# Mutating a nanobody against a DUF1858 domain-containing protein

Target, a DUF1858 domain-containing protein from Bacillota: MEKVLNIHESIFDMVSRHPEVVGIMVELGFKDIAKPGMLQTAGRIMTLSKGMKLKKMNMETVRLTFQQHGFHVIE

Starting nanobody, numbered sequentially along the chain: DVQLQASGGGSVQAGGSLRLSCVASQNINSFVVMGWYRQVPGSQRERVALIFYGLTNYAGSVEGRFTISRDNAKNSIYLQMNNLKPEDSAVYYCRAIDENGYWGQGTQVTVSS

All structures and binding effects described here are computed predictions, and none has been measured.

## 1. F52L/I97R

Predicted binding is reduced by F52L/I97R. Originally, F52 in CDR2 lies against target V15, S16, P19 and L39, and I97 in CDR3 against target V22 and G23. The mutant docks differently: L52 meets target I45, while R97 hydrogen-bonds to the target's P36 backbone and touches its G37 and M38. One or both original side chains may anchor the starting pose. The starting design remains the baseline.

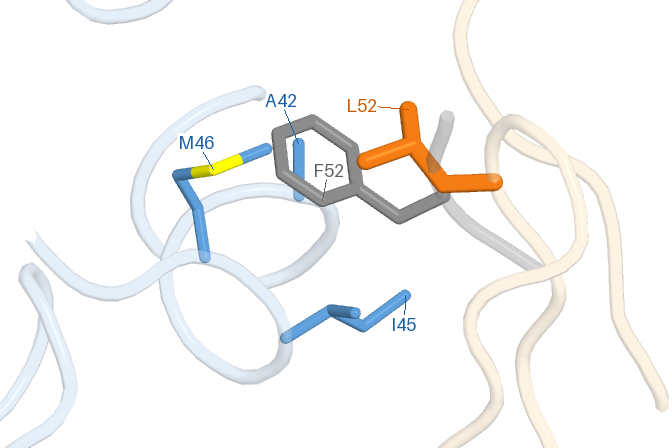
F52L near target A42, I45 and M46, with the old binder overlaid on the new pose (old side chain gray, new orange, target blue). The close-ups each come from a single predicted structure, whose polar contacts are dashed; the text follows the consensus of the predictions, so the two can differ.

## 2. Y53L/G101I

With Y53L/G101I, the modelled interaction gets stronger. G101 in CDR3 only grazes target V26, whereas isoleucine rests on the target helix at G23, V26 and E27. In CDR2, L53 keeps target Q40 but gives up L39. The added nonpolar packing plausibly outweighs the losses, which include binder R95's salt bridge to target E27 and binder N100's hydrogen bond to target K31. Neither mutation is tested alone, and both enter the baseline.

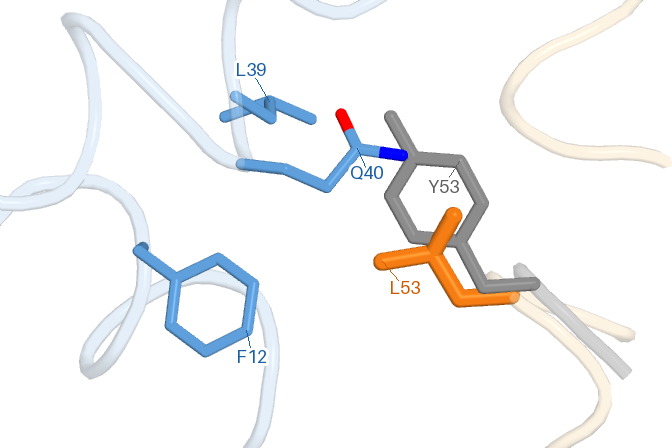
Y53L with target F12, L39 and Q40.

## 3. F52H/R95I

F52H/R95I is expected to be a much weaker binder. No reliable pose emerges, so the new contacts are unknown. Histidine is more polar than phenylalanine and may suit the largely nonpolar target patch around V15, P19 and L39 poorly. Binder R95 only brushes target G23, but its replacement could also contribute.

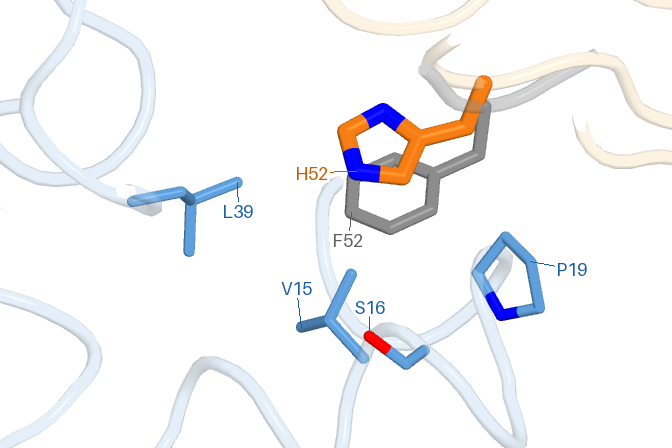
F52H overlaid on the baseline pose, with target V15, S16, P19 and L39.

## 4. R95N/E99N

The predicted effect of R95N/E99N is strongly negative, and the mutant cannot be placed with confidence. Baseline E99 in CDR3 forms a salt bridge with target K35, although it also sits near the like-charged target D32. Neutral asparagine cannot keep that bridge. Replacing R95 might separately disturb the shape of CDR3.

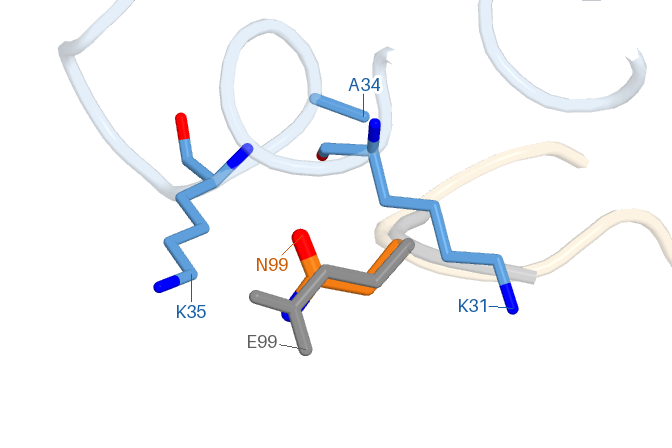
E99N overlaid on the baseline pose, with target K31, A34 and K35.

## 5. L55N/N57Y

L55N/N57Y improves predicted binding. In CDR2, Y57 retains the contact with target P19 and adds a hydrogen bond to the target's S16 backbone, while binder L53 gains target F12. Position 55 has no lasting contact before or after, so tyrosine's longer reach is a plausible, though unisolated, explanation. Both mutations are carried forward.

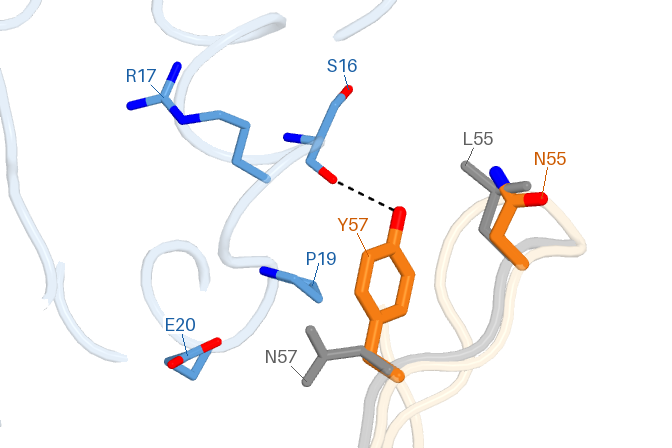
N57Y and L55N with target S16, R17, P19 and E20.

## 6. L53F/I101Q

The modelled interaction gets weaker with L53F/I101Q. Binder F53 trades target F12 for L39. Q101 hydrogen-bonds to the target's G23 backbone but loses isoleucine's packing against target V26 and E27. A polar bond may be poor compensation for covering that helix, though the shift at position 53 could matter too.

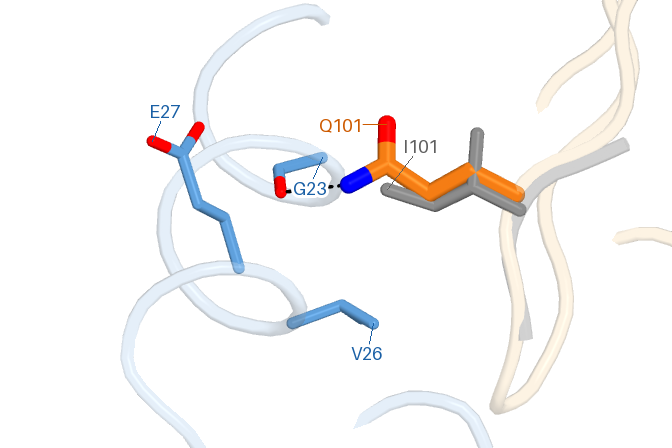
I101Q with target G23, V26 and E27.

## 7. G54D/D98V

G54D/D98V is expected to be a stronger binder. D98 in CDR3 scarcely reaches target V26 and A34, whereas valine settles against target P36, a loop residue whose ring probably prefers a nonpolar neighbour. Position 54 makes no steady contact either way. Elsewhere, binder V33, F52 and Y57 gain packing with target P19, F12 and S16, respectively. This mutant becomes the baseline.

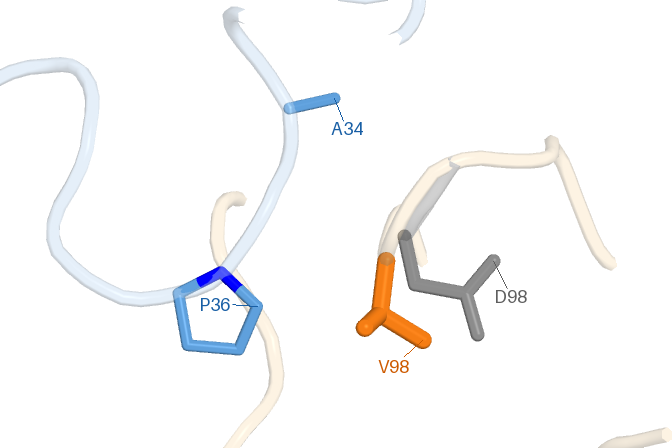
D98V with target A34 and P36.

## 8. V98D/I101E

Predicted binding is sharply reduced by V98D/I101E. Binder D98 lets go of target P36, and E101 keeps target G23 but loses V26. Packing also thins at binder R47, F52 and I97. Carboxylates are costly to remove from water, which probably makes them poor partners for these nonpolar spots.

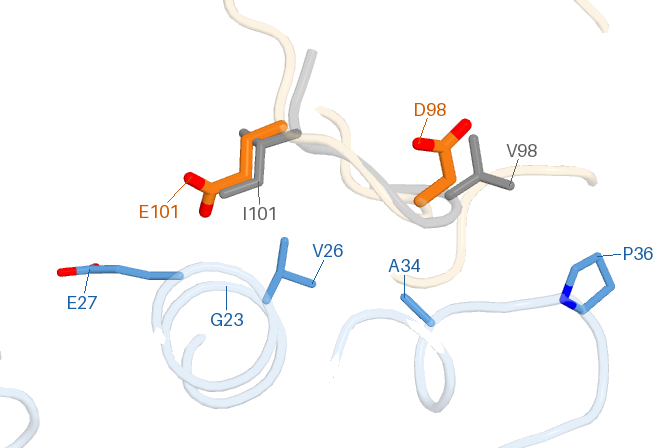
I101E and V98D with target G23, V26, E27, A34 and P36.

## 9. S30T/F52E

S30T/F52E has a large negative predicted effect and yields no dependable pose. S30 in CDR1 is marginal, just skimming target P36, but baseline F52 touches target F12, V15, S16, P19 and L39. Putting a charge into that mostly hydrophobic patch is the likelier problem.

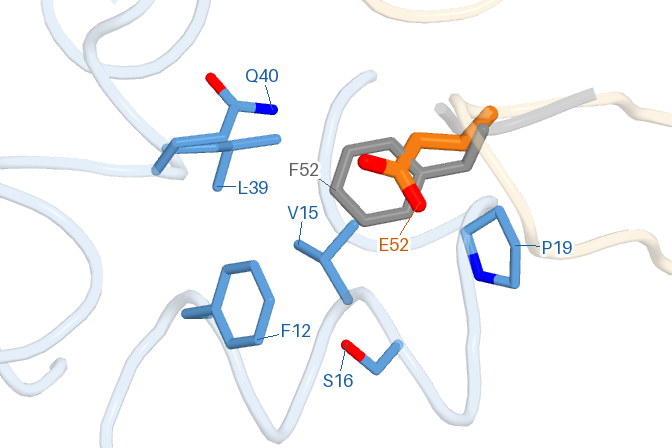
F52E with target F12, V15, S16, P19, L39 and Q40.

## 10. F52Y/R95W

For F52Y/R95W, the modelled interaction gets far weaker. The pose is uncertain, so contacts cannot explain the result. Tyrosine adds a hydroxyl that the target patch around binder F52 may not accommodate, while tryptophan swaps a flexible charge for a bulky ring at the base of CDR3.

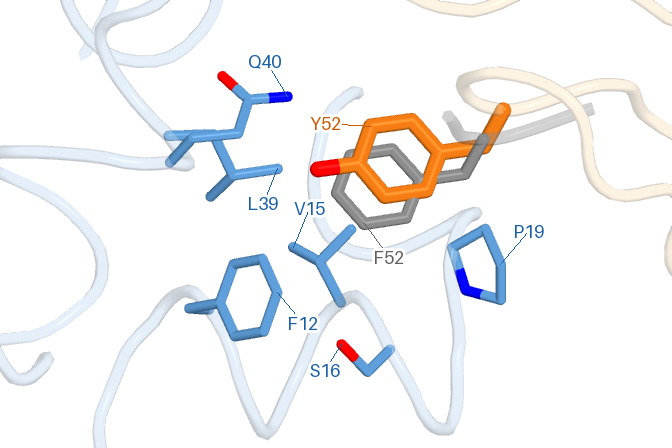
F52Y with target F12, V15, S16, P19, L39 and Q40.

## 11. V33Y/E99D

A much weaker binder is expected from V33Y/E99D. In CDR1, Y33 keeps target P19 but loses V22. Baseline E99 lies along target K35 and shares a backbone-to-backbone hydrogen bond with target A34, and the shorter D99 does neither. Other contacts rearrange, with binder F52 exchanging target F12 for V22. Extra bulk at 33, less reach at 99, or both may shift the fit.

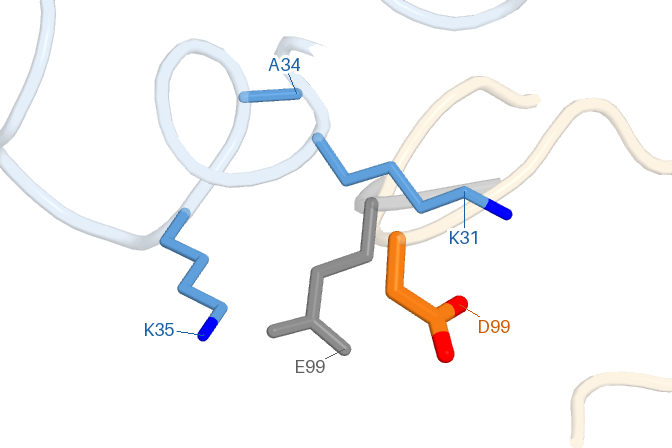
E99D with target K31, A34 and K35.

## 12. V32T/V98M

The predicted effect of V32T/V98M is negative. V32 in CDR1 rests against target A34, whereas threonine hydrogen-bonds to that residue's backbone and touches target L39. Binder E99 meanwhile loses its own bond to target A34, so the new bond may bring no net gain. M98 still meets target P36, with no new partner to show for its length.

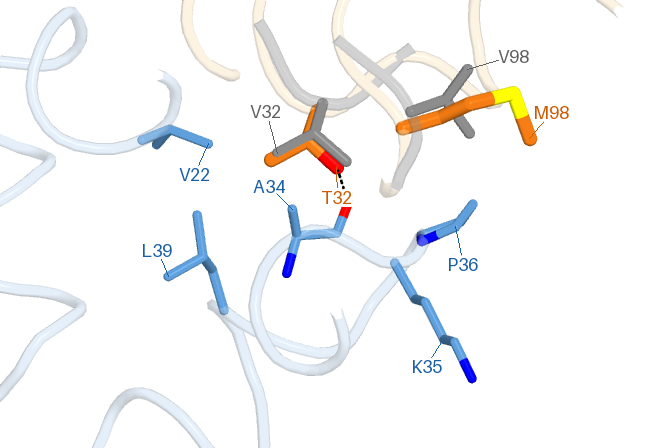
V32T and V98M with target V22, A34, K35, P36 and L39.

## 13. L50E/F52Y

L50E/F52Y greatly reduces predicted binding. L50 in CDR2 covers target P19 and E20, but glutamate hardly reaches P19, perhaps because E20 repels it. Y52 gains a hydrogen bond to the target's S16 backbone while losing target F12 and L39, and binder Y57 loses its hold on S16. Again, a new hydrogen bond comes with the loss of an existing one.

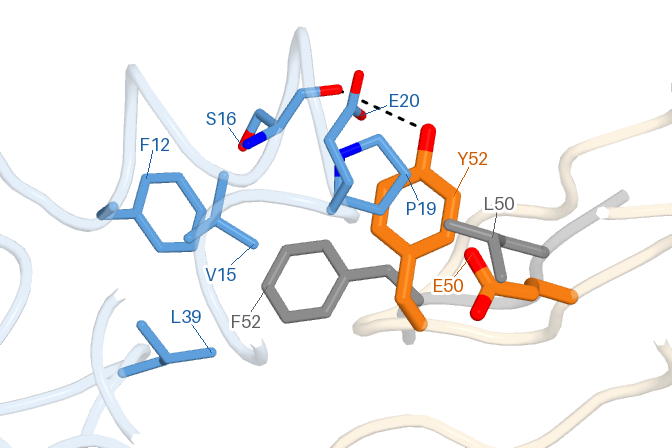
F52Y and L50E with target F12, V15, S16, P19, E20 and L39.

## 14. L53G/Y57W

The modelled interaction becomes much weaker with L53G/Y57W, and no trustworthy pose is found. Glycine removes the side chain that meets target F12 and Q40 and may loosen CDR2. Tryptophan is bulkier than Y57 and may be unable to reproduce its hydrogen bond to target S16.

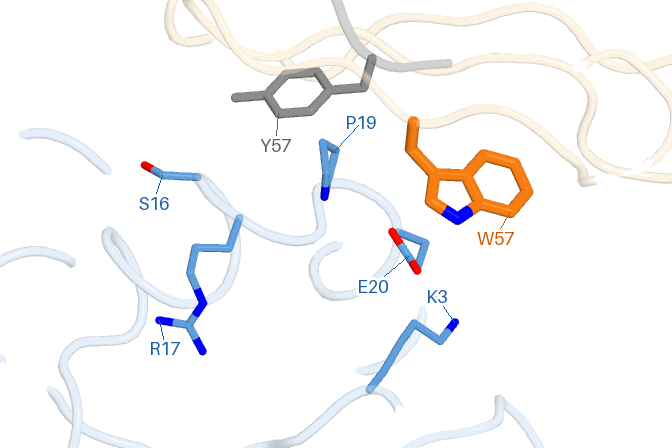
Y57W with target K3, S16, R17, P19 and E20.

## 15. Y57I/N100Y

Y57I/N100Y is expected to bind far more weakly. I57 keeps target P19, but its side chain cannot hydrogen-bond to target S16. In CDR3, baseline N100 has regained its hydrogen bond to target K31, and tyrosine replaces this with packing alone. Framework R47 also loses its salt bridge to target E20. These polar losses probably add up.

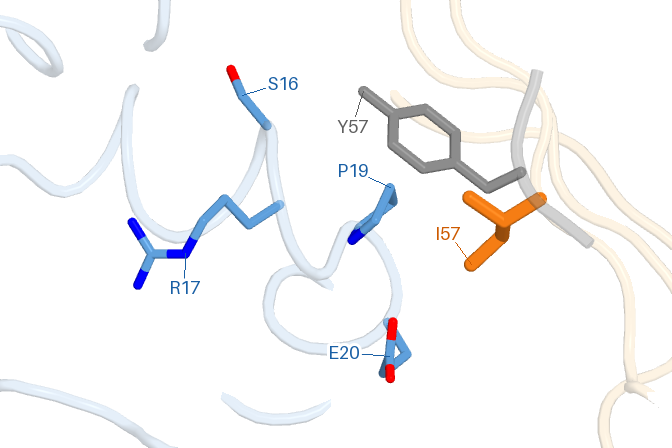
Y57I with target S16, R17, P19 and E20.

## 16. Y57D/N100R

For Y57D/N100R, the predicted effect is heavily negative. D57 still touches target P19, but loses target S16 and brings a negative charge close to target E20. R100 has no stable contact, possibly because target K31, asparagine's former partner, repels it. Both mutations may therefore be mismatched in charge.

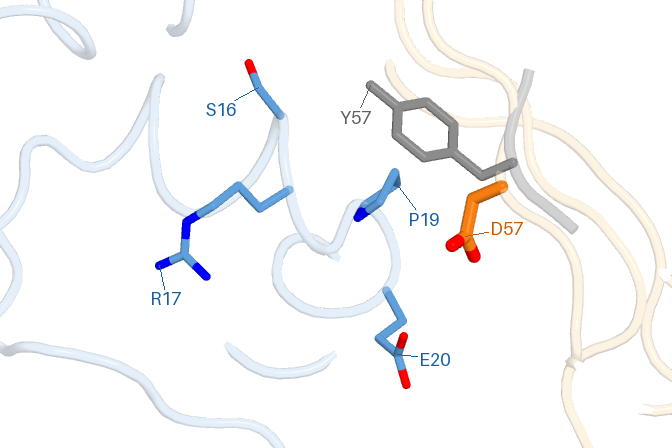
Y57D with target S16, R17, P19 and E20.

## What this target wants from a binder

The best design is mutant 7, which carries Y53L/G54D/L55N/N57Y/D98V/G101I. Its interface is confidently modelled, and its predicted binding is greatly improved over the start.

Final sequence: DVQLQASGGGSVQAGGSLRLSCVASQNINSFVVMGWYRQVPGSQRERVALIFLDNTYYAGSVEGRFTISRDNAKNSIYLQMNNLKPEDSAVYYCRAIVENIYWGQGTQVTVSS

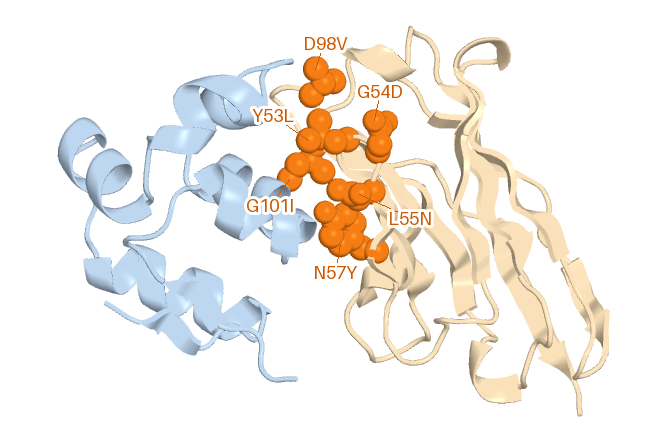
The final complex, with the target pale blue, the binder pale orange and side chains that differ from the start as orange spheres.

Because the mutations come in pairs, preferences at single positions are inferences. The predictions favor a hydrophobic CDR2 core: F52 on target F12, V15, S16, P19 and L39, flanked by binder L50 and L53. Tyrosine suits position 57, where it both covers target P19 and bonds to the target's S16 backbone.

Around this core, they favor aliphatic side chains: binder V32 on target A34, V33 and I97 on target V22, V98 on target P36, and I101 on target G23 and V26. Polar links complete the interface, from binder R47 to target E20, from the E99 backbone to target A34, and from N100 to target K31.

The predictions disfavor acidic residues at binder positions 50, 52, 57, 98 and 101, arginine at 100, and new hydrogen bonds gained at the expense of packing or existing bonds. Every mutant that replaces F52 fares worse. So does every mutant that replaces R95, although its faint target contact does not explain why.